The target was a colicin D domain-containing protein from Mycobacterium persicum.

Target sequence: MERKYYHAKDFGVTDSRGRAGFDAFDRAVKQVVNDPATMHIQGTYRGQPAIIDYNPKSGLCVIQTPDGRFISGWRLNYEQAAYVLNEGKLGGD

Starting nanobody (VHH), numbered sequentially rather than by an antibody scheme: EVQLVESGGGLVQAGESLRLSCAASGSIANAKLVGWYRQPPGKQREGVAAIFKGGVEIYAESVKGRFAISKANAKNTVYLQMNSLRPEDTAVYYCKVIKGGVTYWGQGTQVTVSS

Predicted structure:
């Protein structure tokens, strides 16, 4: 969460960097992952196996290791969303 | 083999609407993607809207809430409803289909939005 906090605003988290902000970001990330509209795609991130959780309503994406650890997340632009939906890939190819 | 022909472009005033059509020469029911791209004057071609296999739609942020993509499988036609048009929507609009591992493009239709 902490290393990726600069993405927190995409998830609606505006708290200053600190414990309250990190907890809010973690809750927002979990909310995206658990949303029934979120797709859970087994693919790759920067060429490594990953779970890509993409919500087509919000455009938000959460990236996890195959064993469920948070890697990153942000609001995808059009080309990123198209690449995820077409290829299951994100983060440079 | 699929050929794509766009129609419905033209000159309109800001705030007006247009509906683009893309007639495909073959079935688009099982296409991996049907969608619209545009090339504004002096800029690179950019994605506008797409429908993926399974029904998921995506939109460029600049057109969300104003444009709506649809398809009629029985007519092999893809549509783009463009509402609340702005001068920055001025571009050549291209239909795109991905089917059978092949990408197909139309020749484009000009949309010009004057203020």

Every structure and outcome here came from comparing computed models, and none was measured.

The K32L variant was predicted to be a far weaker binder than the starting design, which served as the first baseline. In the binder's CDR1, Lys32 had rested against target Asn86 and hydrogen-bonded to its backbone. With leucine there, the nanobody could not be placed reliably, perhaps because a purely hydrocarbon side chain suited this polar spot poorly.

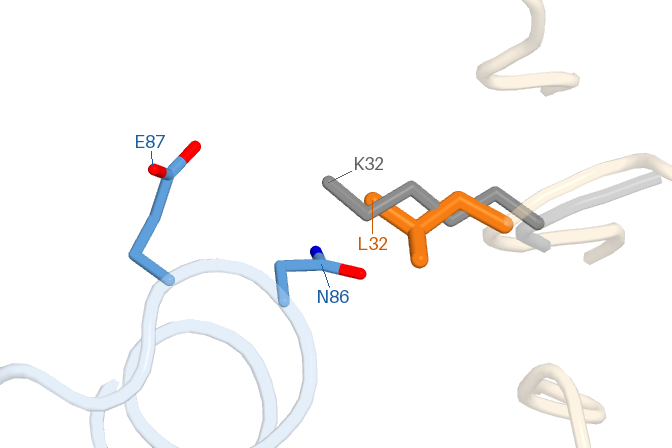
K32L is shown with the old side chain in gray, the new one in orange, and target Asn86 and Glu87 in blue. Dashes in these pictures mark polar contacts in a single prediction; the text follows the consensus of the predictions, so the two can differ.

The variant combining F52A and V56F was expected to bind much less tightly than the baseline. In CDR2, Phe52 had lain against Ala82, Leu85 and Asn86 on a helical stretch of the target, while Val56 met target Met39, Pro56 and Leu85. Shrinking one and enlarging the other left no dependable binding arrangement, and either swap could have been responsible.

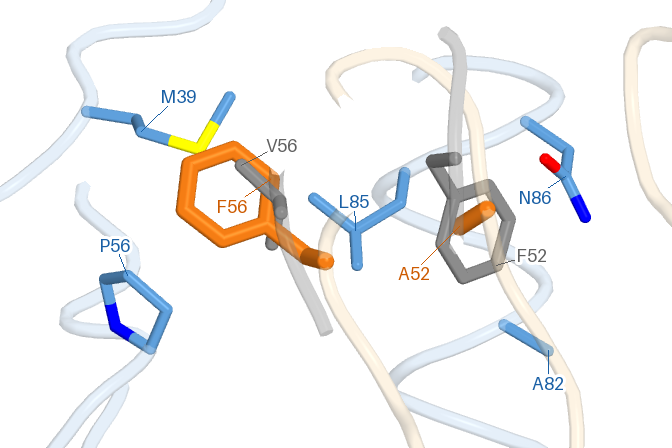
F52A and V56F are shown with target Met39, Pro56, Ala82, Leu85 and Asn86.

F52A by itself made predicted binding far weaker, and again no convincing complex emerged. Removing the ring was therefore enough, probably because alanine's methyl group could not cover the surface formed by target Ala82, Leu85 and Asn86.

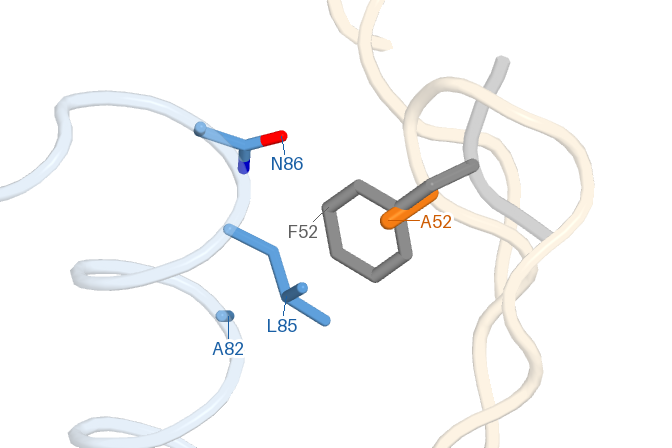
F52A is shown beside target Ala82, Leu85 and Asn86.

The variant carrying G54S and G101N was modelled as a stronger binder and became the new baseline. Neither position, in CDR2 and CDR3 respectively, touched the target consistently before or after, and binder Lys32 lost its contacts with target Asn86. Replacing glycines can stiffen loops, but the contacts did not explain the gain.

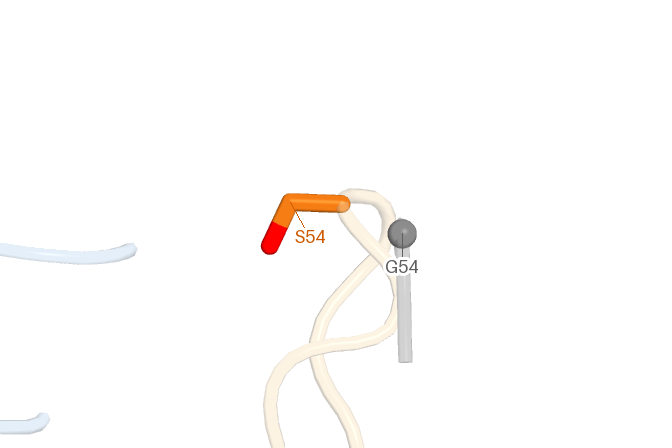
G54S is shown with no target residue near enough to draw.

Taken alone, I58L was predicted to tighten binding, and it was carried forward. At this CDR2 position, leucine sat against the same target residues as isoleucine had: Tyr78, Ala81 and Ala82. The two are isomers, so moving the branch one carbon farther from the backbone may simply have given a better fit to this hydrophobic patch.

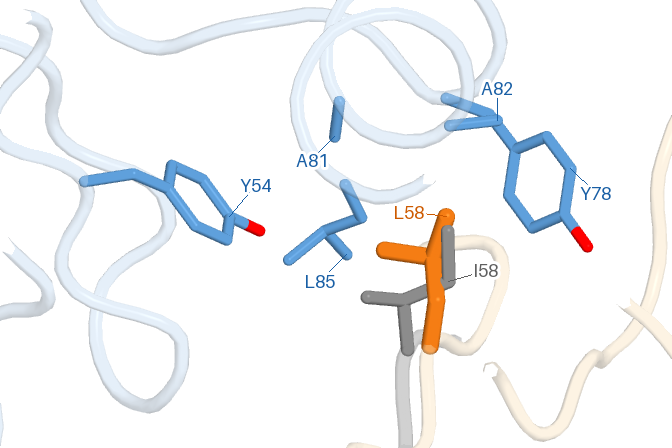
I58L is shown with target Tyr54, Tyr78, Ala81, Ala82 and Leu85.

F52L made computed binding much weaker. Phenylalanine had spanned target Ala82, Leu85 and Asn86, whereas leucine left the nanobody without a well-defined position. Hydrophobic character alone was apparently insufficient, which suggested that the ring's breadth and flatness mattered.

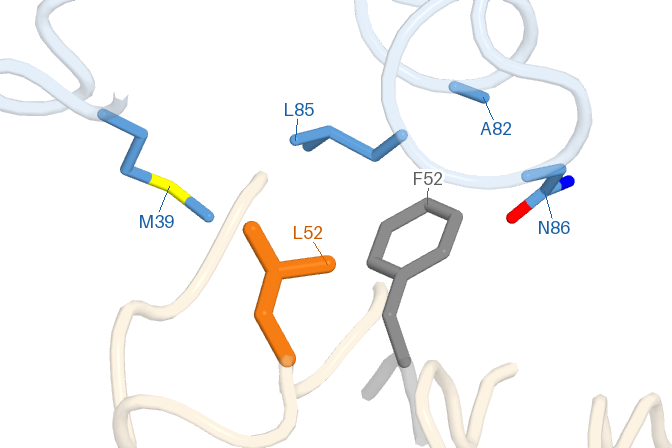
F52L is shown with target Met39, Ala82, Leu85 and Asn86.

The variant with L58I and K99R was a weaker predicted binder than the baseline. The restored isoleucine still met target Tyr78, Ala81 and Ala82, and CDR3 position 99 made no lasting contact as either lysine or arginine. This agreed with the earlier preference for Leu58, although K99R may have contributed.

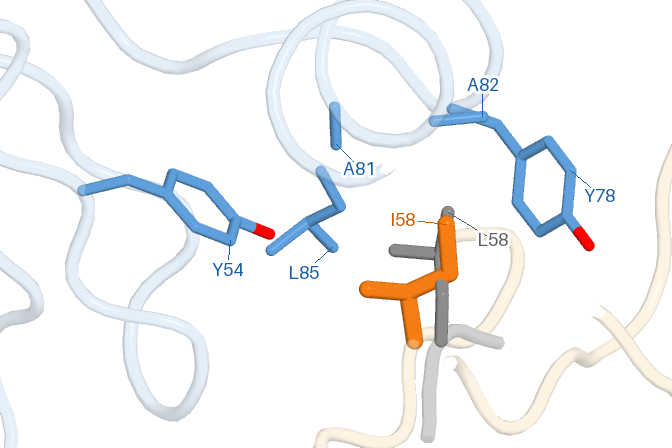
L58I is shown with target Tyr54, Tyr78, Ala81, Ala82 and Leu85.

Taken together, L33E and G55N were expected to tighten binding, and both joined the baseline. In CDR1, Leu33 had only grazed target Asn86, but Glu33 formed a hydrogen bond with it, as a carboxylate readily can with an amide. CDR2 position 55 still had no steady contact, while the binder's framework Tyr37 came to rest on target Tyr78. The new bond was a plausible contributor, though the swaps were not tested separately.

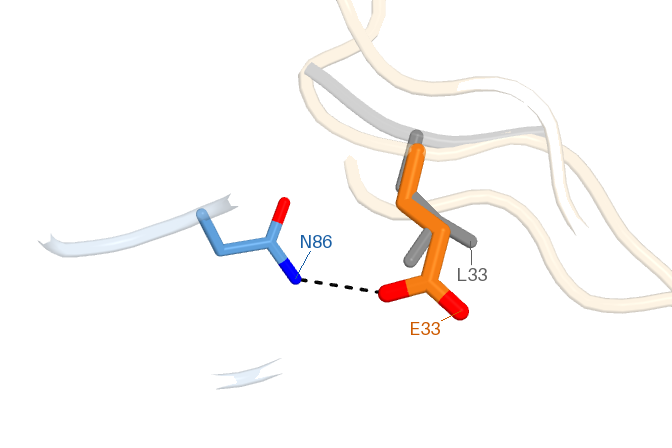
L33E is shown beside target Asn86.

F52W with V56G made predicted binding far weaker and yielded no trustworthy complex. Tryptophan may have been too bulky for the binder's seat on target Ala82, Leu85 and Asn86, while glycine removed the side chain that had touched target Met39, Pro56 and Leu85. Their effects could not be separated.

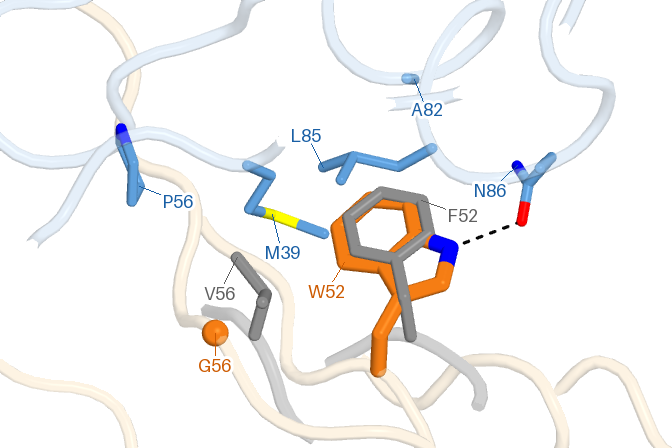
F52W and V56G are shown with target Met39, Pro56, Ala82, Leu85 and Asn86.

The variant pairing F52Y and V56I was modelled as a weaker binder than the baseline. Both new side chains kept their predecessors' target partners, but binder Tyr37 no longer leaned on target Tyr78 and Glu79. An extra hydroxyl or an extra carbon may have nudged the nanobody enough to loosen that framework contact.

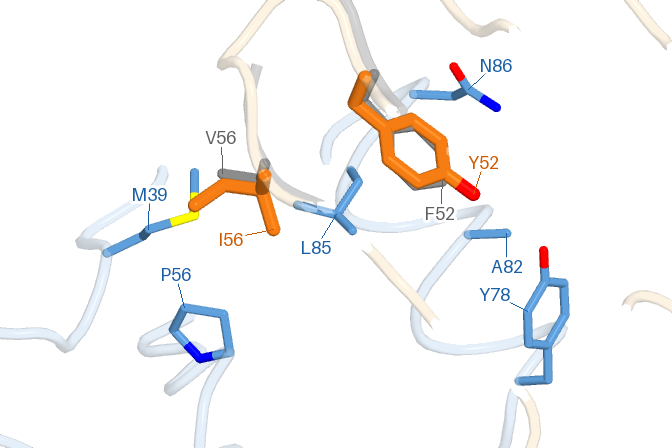
F52Y and V56I are shown with target Met39, Pro56, Tyr78, Ala82, Leu85 and Asn86.

With L58P and Y59T, the nanobody was expected to bind much less tightly, and its placement became uncertain. Binder Leu58 had covered target Tyr78, Ala81 and Ala82, while its neighbour Tyr59 only brushed Tyr78. Proline lacks leucine's reach and restricts the backbone, making it a likely cause, though not an isolated one.

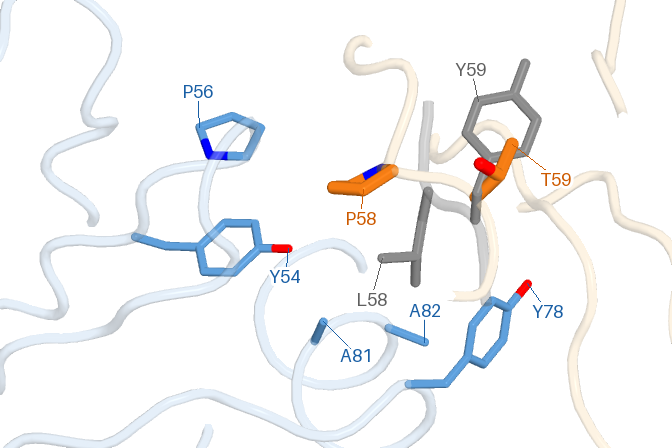
L58P and Y59T are laid onto the earlier design's pose, with target Tyr54, Pro56, Tyr78, Ala81 and Ala82.

F52Y with L58P made computed binding far weaker. The binder's contacts along target Tyr78, Ala81, Ala82, Leu85 and Asn86 gave way to an unresolved arrangement. Since Tyr52 had kept its contacts when paired with V56I, suspicion again fell on the proline.

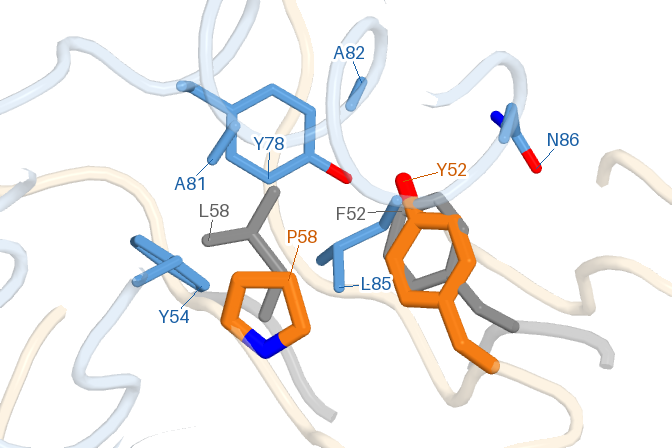
F52Y and L58P are shown with target Tyr54, Tyr78, Ala81, Ala82, Leu85 and Asn86.

The L58Q variant was a weaker predicted binder than the baseline. Glutamine stayed against target Tyr78 and added a hydrogen bond to its backbone, but lost target Ala81 and Ala82. The bond seemingly did not repay the loss of hydrophobic contact with those two methyl groups.

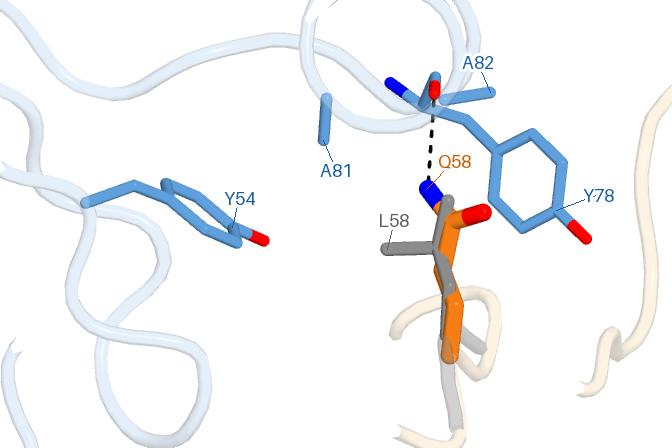
L58Q is shown with target Tyr54, Tyr78, Ala81 and Ala82.

Together, K32Y and A50Y were predicted to loosen binding greatly, leaving no credible docking position. In the current baseline, binder Lys32 formed a salt bridge with target Glu87, and binder Ala50 just reached target Tyr78. One tyrosine removed the positive charge, and the other may have crowded the interface.

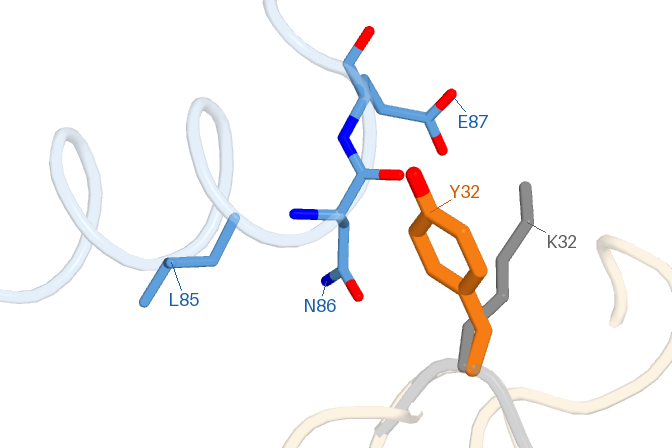
K32Y is laid onto the earlier design's pose, with target Leu85, Asn86 and Glu87.

F52Q with L58K made modelled binding much weaker, and no reliable complex formed. The two hydrophobic side chains that had shared target Ala82 and covered its helical neighbours became polar or charged. Burying such groups means stripping away their water, a cost this surface probably could not offset.

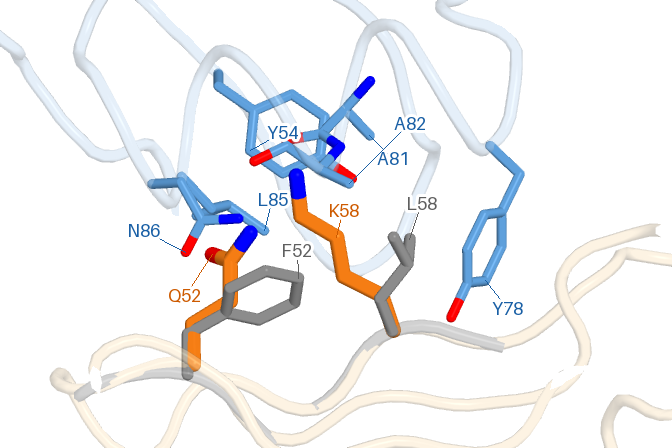
F52Q and L58K are laid onto the earlier design's pose, with target Tyr54, Tyr78, Ala81, Ala82, Leu85 and Asn86.

The variant with E33L and I98T was computed to be a weaker binder than the baseline. Binder position 33 traded its hydrogen bond to target Asn86 for a glancing contact, and CDR3 position 98 only skimmed that residue before and after. Binder Lys32 settled against the same asparagine, while Tyr37 lost its contact with target Tyr78. This supported a role for Glu33, again without isolating it.

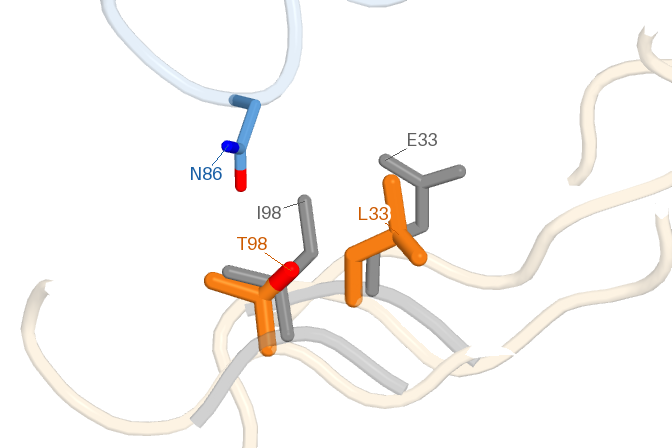
E33L and I98T are shown beside target Asn86.

Taken alone, the L58H variant was expected to bind far less tightly than the baseline. Like glutamine, histidine touched target Tyr78 and hydrogen-bonded to its backbone while giving up target Ala81 and Ala82. Its rigid polar ring may have fitted less easily, but the contacts did not explain the larger penalty.

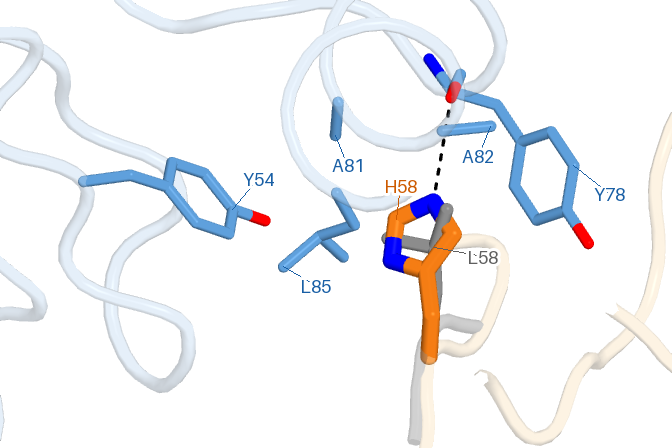
L58H is shown with target Tyr54, Tyr78, Ala81, Ala82 and Leu85.

F52L, repeated on the current baseline, made predicted binding far weaker. This time the complex could be examined: leucine retained target Leu85 but lost Ala82 and Asn86, and binder Val56 slipped off target Pro56. A new hydrogen bond from binder Lys64 to the backbone of target Lys57 apparently could not make up for the reduced coverage.

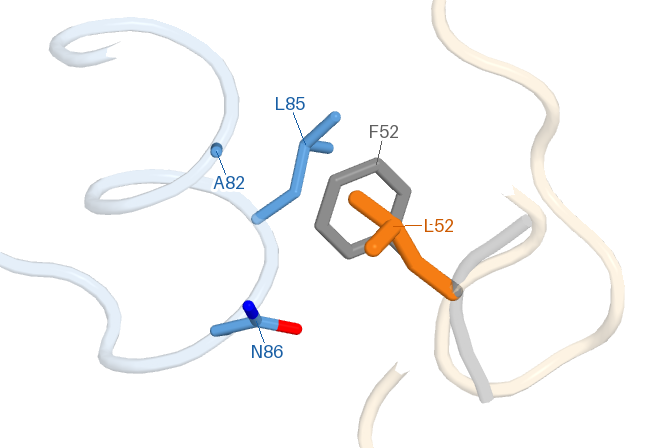
F52L is shown beside target Ala82, Leu85 and Asn86.

The L58R variant was a much weaker predicted binder than the baseline, with no settled position on the target. Arginine's long, charged side chain was probably a poor match for the patch of target Tyr78, Ala81 and Ala82 that leucine had occupied.

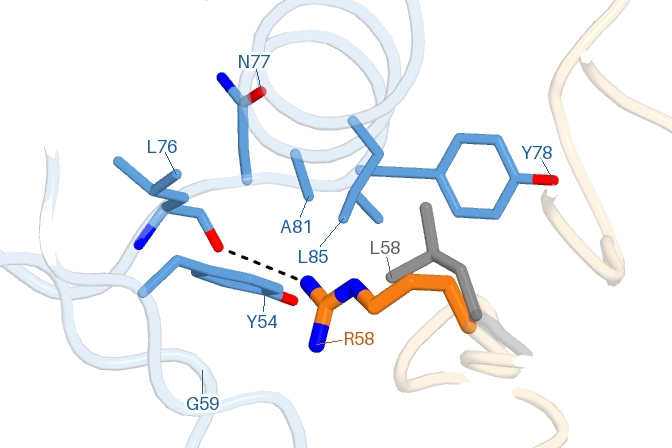
L58R is shown with target residues including Tyr54, Tyr78, Ala81 and Leu85.

The best design carried L33E, G54S, G55N, I58L and G101N. It was predicted to bind far more strongly than the starting nanobody, through a confidently modelled interface.

Final sequence: EVQLVESGGGLVQAGESLRLSCAASGSIANAKEVGWYRQPPGKQREGVAAIFKSNVELYAESVKGRFAISKANAKNTVYLQMNSLRPEDTAVYYCKVIKGNVTYWGQGTQVTVSS

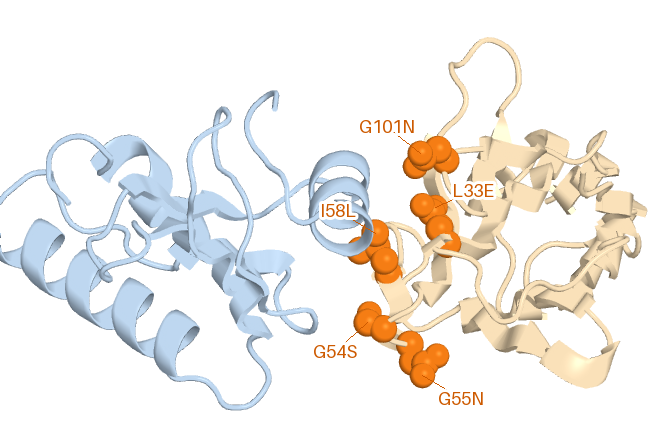
The whole final complex is shown with the target in pale blue, the binder in pale orange, and side chains that differ from the start as orange spheres.

The predictions favored a hydrophobic CDR2 face laid along the target's helical surface. Binder position 52 did best with phenylalanine's ring over target Ala82, Leu85 and Asn86, and position 58 with leucine against target Tyr78, Ala81 and Ala82. Binder Val56 extended this face to target Met39, Pro56 and Leu85. A compact hydrophobic residue seemed suitable there, although it was never changed alone.

Around that core, the models favored polar partners: a positive Lys32 for target Glu87 and a hydrogen-bonding Glu33 for target Asn86. The binder's framework also took part, with Tyr37 lying against target Tyr78 and Glu79 and hydrogen-bonding to the latter, and the backbone of Ala49 bonding to target Tyr78.

The predictions argued against leucine at binder position 32, smaller aliphatic residues at 52, and polar or charged residues, and probably proline, at 58. In the core, a new hydrogen bond did not compensate for lost hydrophobic contact.